A lysine sits at the heart of this site, on a loop just past a helix that ends in histidine, with small nonpolar side chains close by. It belongs to the target, the bacterial bacillithiol system redox-active protein YtxJ. The binder is a 115-residue nanobody. All structures and outcomes here are computed predictions, and none has been checked by experiment.

Target sequence: MPCPGACPTFGSMDWIPLTTLAQLDEVDAASRHKPVLIFKHSTRCNISSGALNRLERAWTPSDDAAQTIFHLDLLAHRDISNAIAERYGVEHESPQVLVIRDGKCVHVAAHLGITYADTLDALAY

Starting nanobody: QLQLVESGGGLVQAGGSMRLSCAASRNIDEYQTGWHRQAPGKQRELVAKIFVTFYIYADSVKGRFTISRDNTKNTVYLQMNSLKVEDTAVYYCAAAEALDHKAYWGQGTQVTVSS

Numbering runs sequentially along each chain and follows no antibody scheme. Mutations always belong to the binder, and each candidate is made from, and compared with, the best design so far, called the reference.

At the start, CDR1's Gln32 hydrogen-bonds to target Thr68 and the backbone of target Ala66. In CDR2, Lys49 bonds to the backbone of target Asp64 and Gln67, while Phe51, Phe54 and Ile56 cover a patch including target Ile16, Ala30, Lys34 and Phe70. The framework and CDR3 rest against the target between Pro61 and Ala66.

## Candidate 1

After Q32L+V52G+L99Y+H101N, the binder is predicted to gain affinity over the starting design. In CDR3, Leu99 and His101 only graze the target. Their replacements reach it properly: Tyr99 lies against target Arg101 and Tyr125, and Asn101 hydrogen-bonds to target Gln67 and the backbone of target Leu120 while touching target Ala124.

Leu32 gives up the glutamine's hydrogen bonds but adds contact with target Lys34, and Gly52 largely releases target His33. The new CDR3 contacts plausibly drive the gain, though no mutation is isolated. All four carry forward into the new reference.

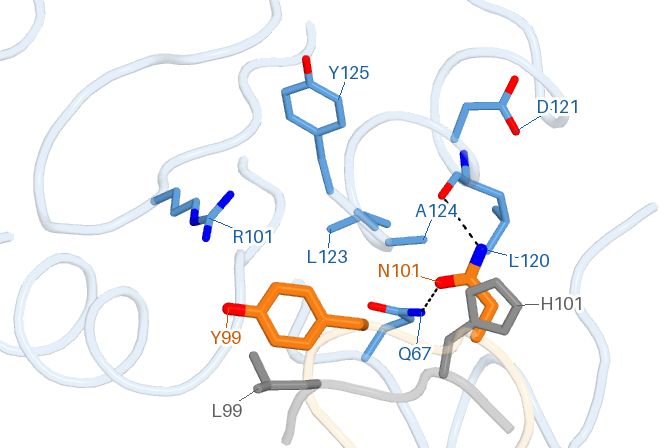
H101N and L99Y near target Gln67, Arg101, Leu120 and Tyr125, with old side chains gray, new ones orange and target residues blue. Throughout, dashed lines are the polar contacts of just the one model drawn; only those that persist from model to model count as bonds in the text.

## Candidate 2

The predicted consequence of T53L+F54I+A98S+N101F is greatly weakened binding. No reliable bound arrangement emerges, so we can reason only from the old contacts. Phenylalanine cannot make Asn101's side-chain hydrogen bonds, and branched isoleucine may fit poorly where Phe54 meets target Ala30. The reference stays.

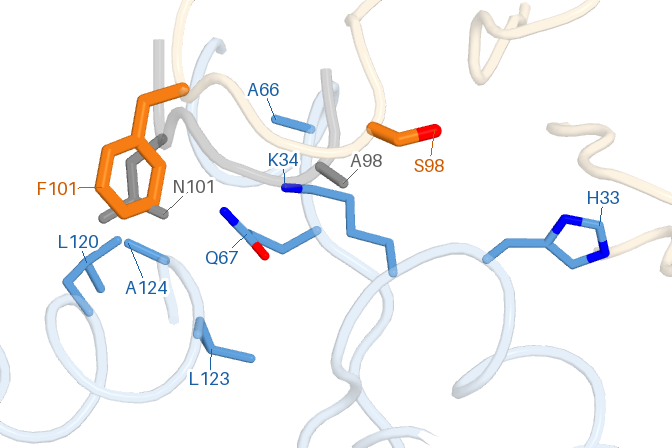
N101F and A98S with target His33, Lys34, Gln67 and Leu120.

## Candidate 3

From what the model says, L32F+A98Y+D100Y likely diminishes binding sharply. Phe32 keeps contact with target Lys34 but trades target Ala66 for His33. Both new CDR3 tyrosines merely brush the surface, as their predecessors do. Three added rings may crowd this region, but the contacts do not explain so large a loss.

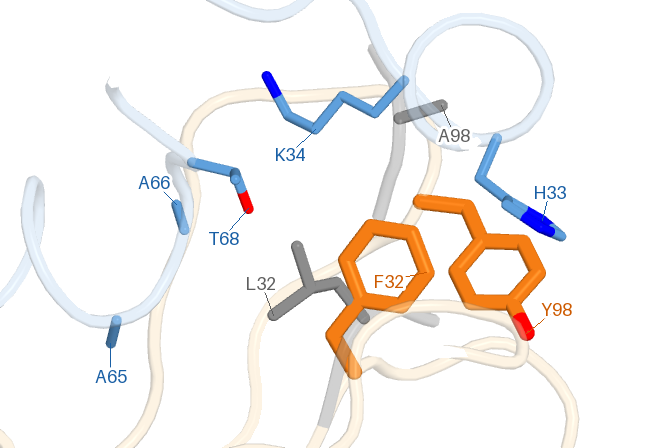
L32F and A98Y beside target His33, Lys34 and Ala66.

## Candidate 4

Bearing F51L+I56H+A98P, the binder is predicted to bind more strongly. His56 retains the contact with target Ile16 and adds a hydrogen bond to target Asp14. A polar ring seems suited to this boundary between a greasy side chain and an acid, although binder Leu46 loses its backbone bond to that same aspartate.

Leu51 keeps the phenylalanine's contacts with target His33 and Lys34 and also reaches target Ala30. Pro98 hardly meets the target but might stiffen CDR3. The three mutations together give the new reference.

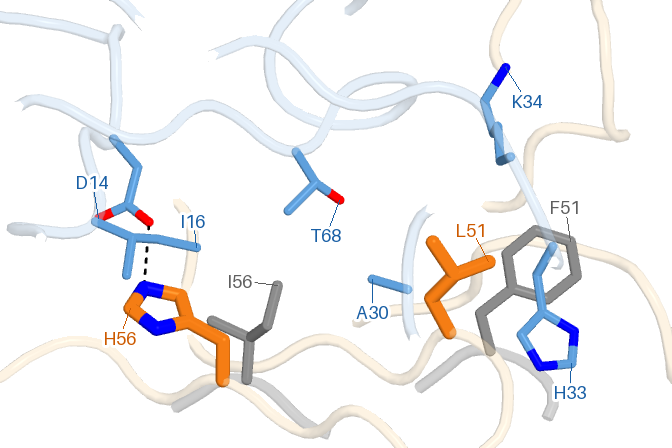
F51L and I56H with target Asp14, Ile16, Ala30, His33 and Lys34.

## Candidate 5

After L51N+G52L+N101I, the binder is expected to show a large loss in affinity relative to the reference. The model cannot place it with confidence. Two swaps run against the local chemistry: an amide replaces Leu51 at a largely nonpolar contact, and a hydrocarbon replaces the hydrogen-bonding Asn101. Either could contribute, as could the bulk added at binder position 52.

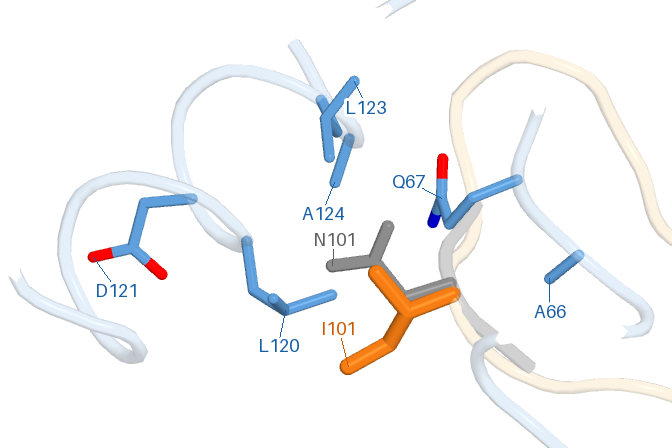
N101I, laid onto the reference's pose, near target Gln67, Leu120 and Ala124.

## Candidate 6

The computed consequence of L32T+Y99A+N101T is weakened binding. Thr32 only skims the surface that leucine covers, and Ala99 loses the tyrosine's contacts with target Pro35, Arg101 and Tyr125. Thr101 still touches target Leu120 but makes neither of the asparagine's hydrogen bonds, which suggests that polarity alone is insufficient there. Binder Glu97 also loses its backbone bond to target Lys34.

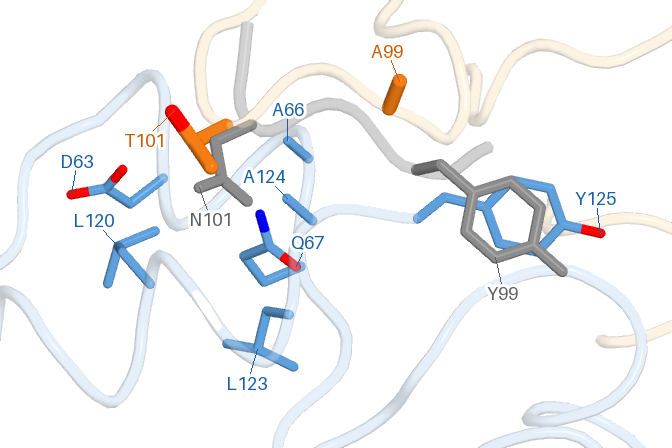
N101T and Y99A with target Gln67, Leu120, Ala124 and Tyr125.

## Candidate 7

According to the model, L51Y+D100R+N101G+K102R likely diminishes binding a great deal. There is no dependable structure to inspect. Glycine deletes the Asn101 amide, and tyrosine enlarges binder position 51. Asp100, whose backbone bonds to target Lys34, becomes a positive residue that the lysine may repel.

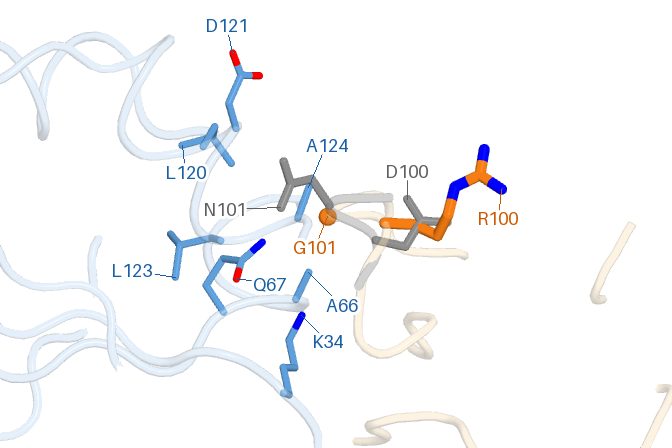
N101G and D100R with target Lys34, Gln67 and Leu120.

## Candidate 8

Bearing L32Y+A94L+N101D, the binder is predicted to bind far less strongly. Its position on the target is uncertain. Aspartate resembles asparagine in shape, but its charged side chain cannot donate a hydrogen bond, as a backbone carbonyl at target Leu120 would require. The larger Tyr32 and Leu94 may also crowd target Ala65 and Ala66.

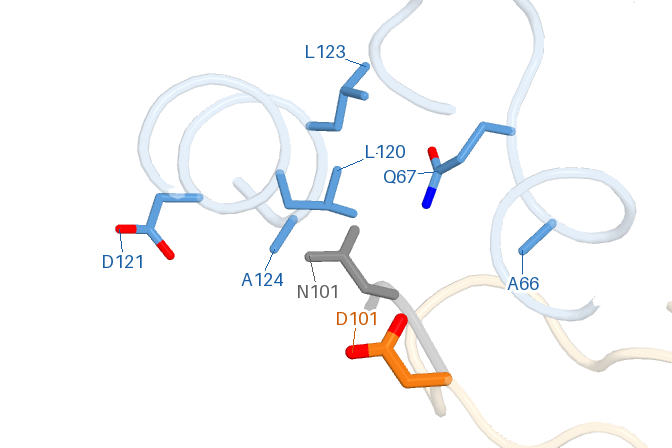
N101D among target Ala66, Gln67, Leu120 and Asp121.

## Candidate 9

After G52N+H56L+Y99E, modelled affinity falls far below that of the reference. Asn52 gains a hydrogen bond to target His33, but Leu56 loses the histidine's bond to target Asp14, and Glu99 abandons target Pro35, Arg101 and Tyr125. Binder Leu32 also loses contact with target Lys34 and Gln67. Notice that the glutamate forms no salt bridge with the target's arginine: this patch appears to prefer a broad ring to an opposite charge.

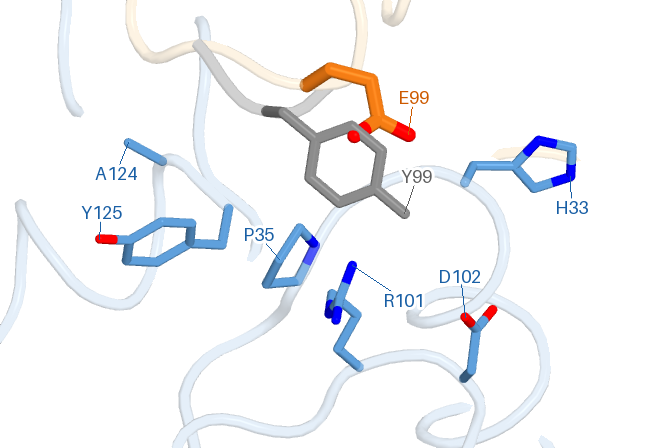
Y99E with target Pro35, Arg101, Asp102 and Tyr125.

## Candidate 10

The predicted consequence of L32W+L51W+Y99N+N101T is much weaker binding. No convincing complex results. Tryptophans may be too large to replace the two leucines around target Lys34, while CDR3 loses both the Tyr99 ring and the Asn101 amide.

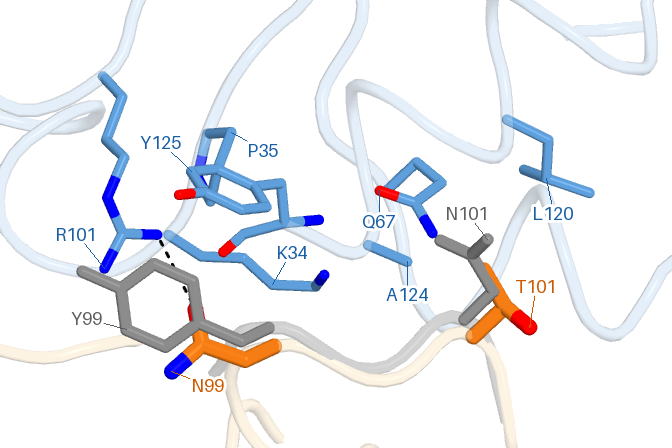
N101T and Y99N with target Pro35, Gln67, Arg101, Leu120 and Tyr125.

## Candidate 11

From what the model says, L32T+L51N+D100V likely diminishes binding. Thr32 again makes only glancing contact. Asn51 finds a hydrogen bond to target Thr68 but leaves target Ala30 and Lys34, and the backbone bonds from binder positions 97 and 100 to that lysine disappear. The new polar contacts apparently cannot compensate for a looser fit around it.

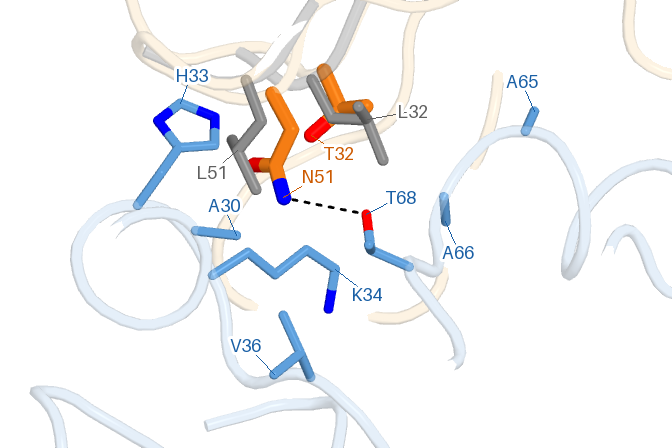
L51N and L32T near target Ala30, His33, Lys34 and Thr68.

## Candidate 12

Bearing L51W+G52L+F54H+A96I, the binder is expected to bind much less strongly. The model settles on no clear placement. Three side chains grow, including Ala96, which already touches target Ala66, so crowding is a reasonable guess. His54 also brings polarity to the nonpolar patch of target Ile16, Ala30 and Phe70.

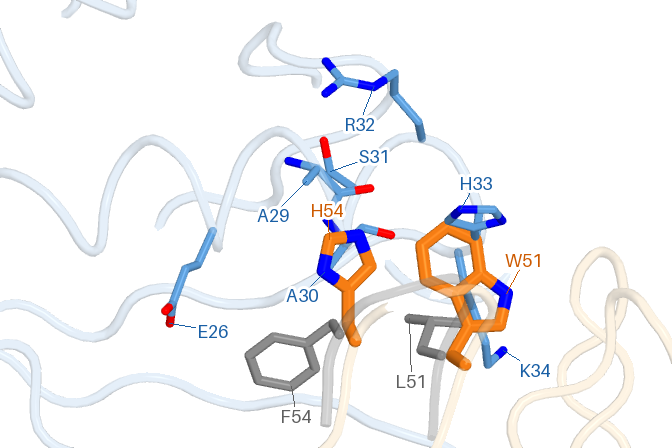
F54H and L51W, laid onto the reference's pose, near target Glu26, Ala30, His33 and Lys34.

## Candidate 13

After K49Y+G52F+N101K, the binder is predicted to lose a great deal of affinity. Its bound geometry is unresolved. In the reference, Lys49 and Asn101 both hydrogen-bond to the target's backbone. Such bonds demand the proper reach and angle, which the replacements probably lack, and Phe52 adds bulk beside target His33.

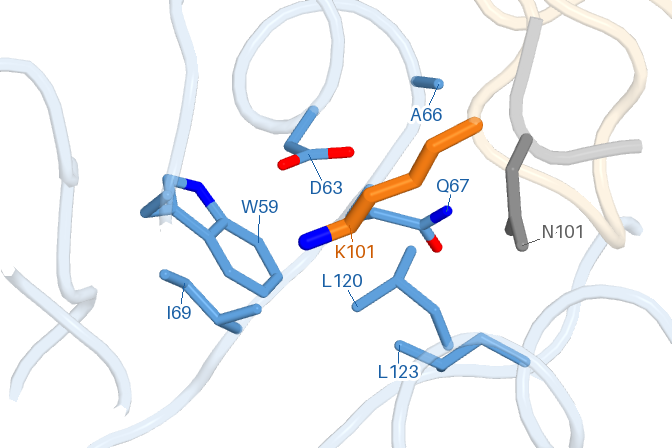
N101K, laid onto the reference's pose, near target Asp63, Gln67 and Leu120.

## Candidate 14

The computed consequence of E30D+L51I+H56Y+D100S is roughly preserved binding. Asp30 gives up only a faint contact. Ile51 still meets target His33 and Lys34, Tyr56 covers target Ile16, and Ser100 retains the backbone bond to target Lys34. The histidine's bond to target Asp14 goes, but the one from binder Leu46 returns, perhaps compensating. Some contacts of binder Leu32, Lys49 and Tyr99 lapse without evident net cost. The reference is unchanged.

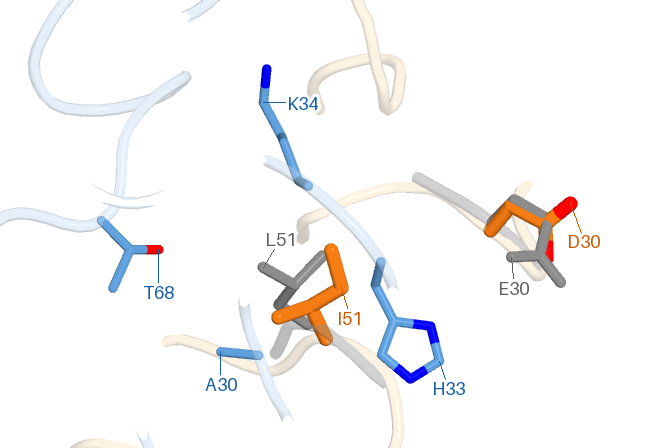
L51I and E30D with target Ala30, His33, Lys34 and Thr68.

## Candidate 15

By the model's account, E30Q+L32N+A96Y likely diminishes binding severely. No trustworthy arrangement is found. Asn32 removes the leucine's nonpolar surface from target Lys34, Ala66 and Gln67, and tyrosine probably cannot fit where Ala96 meets target Ala66.

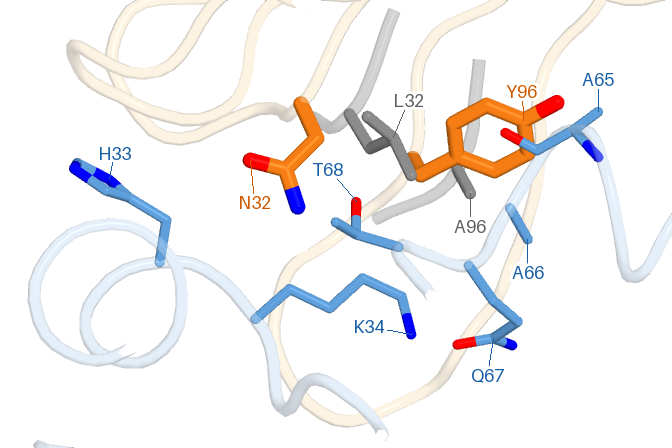
L32N and A96Y with target Lys34, Ala65, Ala66 and Gln67.

## Candidate 16

Bearing G52P+Y55I+H56Y+D100S, the binder is predicted to bind with about unchanged strength. Pro52 rests on target His33, and neighbouring binder Thr53 gains hydrogen bonds to that histidine and the backbone of target Ala29. Against this, Tyr56 lacks the bond to target Asp14, and Leu51 slips off target Lys34. Ser100 keeps its backbone bond, and binder position 55 makes no lasting contact either way. Gains and losses seem to cancel, and the reference stays.

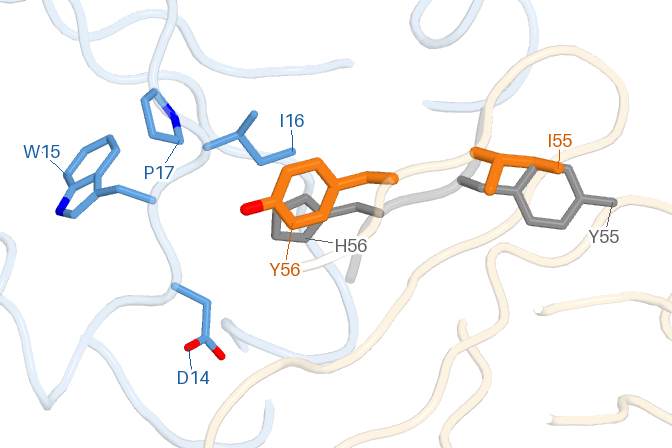
H56Y and Y55I near target Asp14, Trp15 and Ile16.

## Candidate 17

After F54L+A96S+D100S, the binder shows a predicted gain in affinity over the reference. Leu54 keeps target Ala30 and Phe70 but gives up target Ile16 and Thr68. Ser96 still touches target Ala66, and Ser100 still bonds through its backbone to target Lys34. These contacts do not explain the gain. D100S also appears in two neutral candidates, hinting that the other mutations matter, but none is tested alone. All three carry forward.

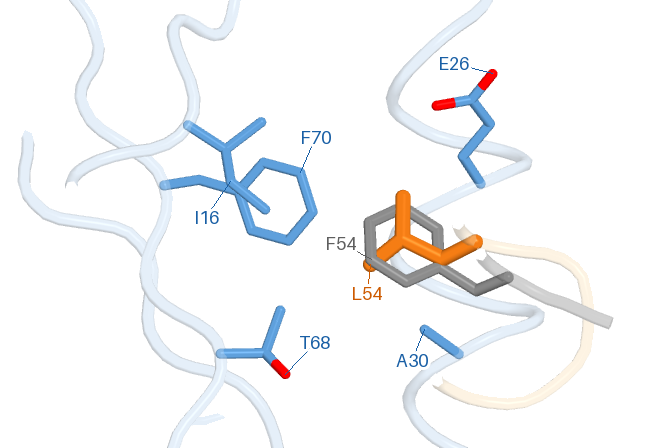
F54L with target Ile16, Ala30, Thr68 and Phe70.

## What this target wants

Candidate 17 is the best design overall, predicted to bind far better than the start. It carries Q32L+F51L+V52G+F54L+I56H+A96S+A98P+L99Y+D100S+H101N.

Final nanobody: QLQLVESGGGLVQAGGSMRLSCAASRNIDEYLTGWHRQAPGKQRELVAKILGTLYHYADSVKGRFTISRDNTKNTVYLQMNSLKVEDTAVYYCAASEPYSNKAYWGQGTQVTVSS

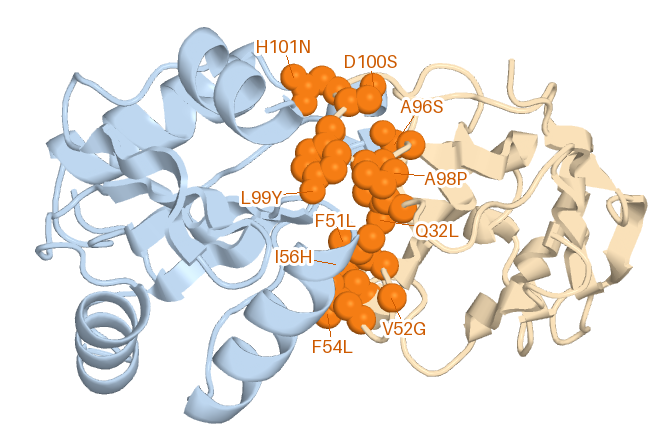
The whole final complex, with the target pale blue, the binder pale orange and side chains that differ from the start as orange spheres.

Because mutations always come in groups, each positional preference is an inference. The predictions favor a binder that surrounds target Lys34 with Leu32, a medium aliphatic residue at position 51, and backbone hydrogen bonds from positions 97 and 100, where serine suffices at the latter. In CDR3 they favor Tyr99 against target Pro35, Arg101 and Tyr125, and Asn101 bonding to target Gln67 and Leu120. Every candidate that replaces Leu32, Tyr99 or Asn101 fares worse.

In CDR2, they favor keeping Lys49 for the backbone of target Asp64 and Gln67, Leu54 on target Ala30 and Phe70, and His56 between target Asp14 and Ile16, with tyrosine apparently tolerated there. Binder positions 52 and 96 do best compact: glycine or proline at the first, serine or alanine at the second.

The predictions disfavor aromatic bulk at binder positions 32 and 51, large side chains at 52 and 96, and short polar replacements for the leucines around target Lys34.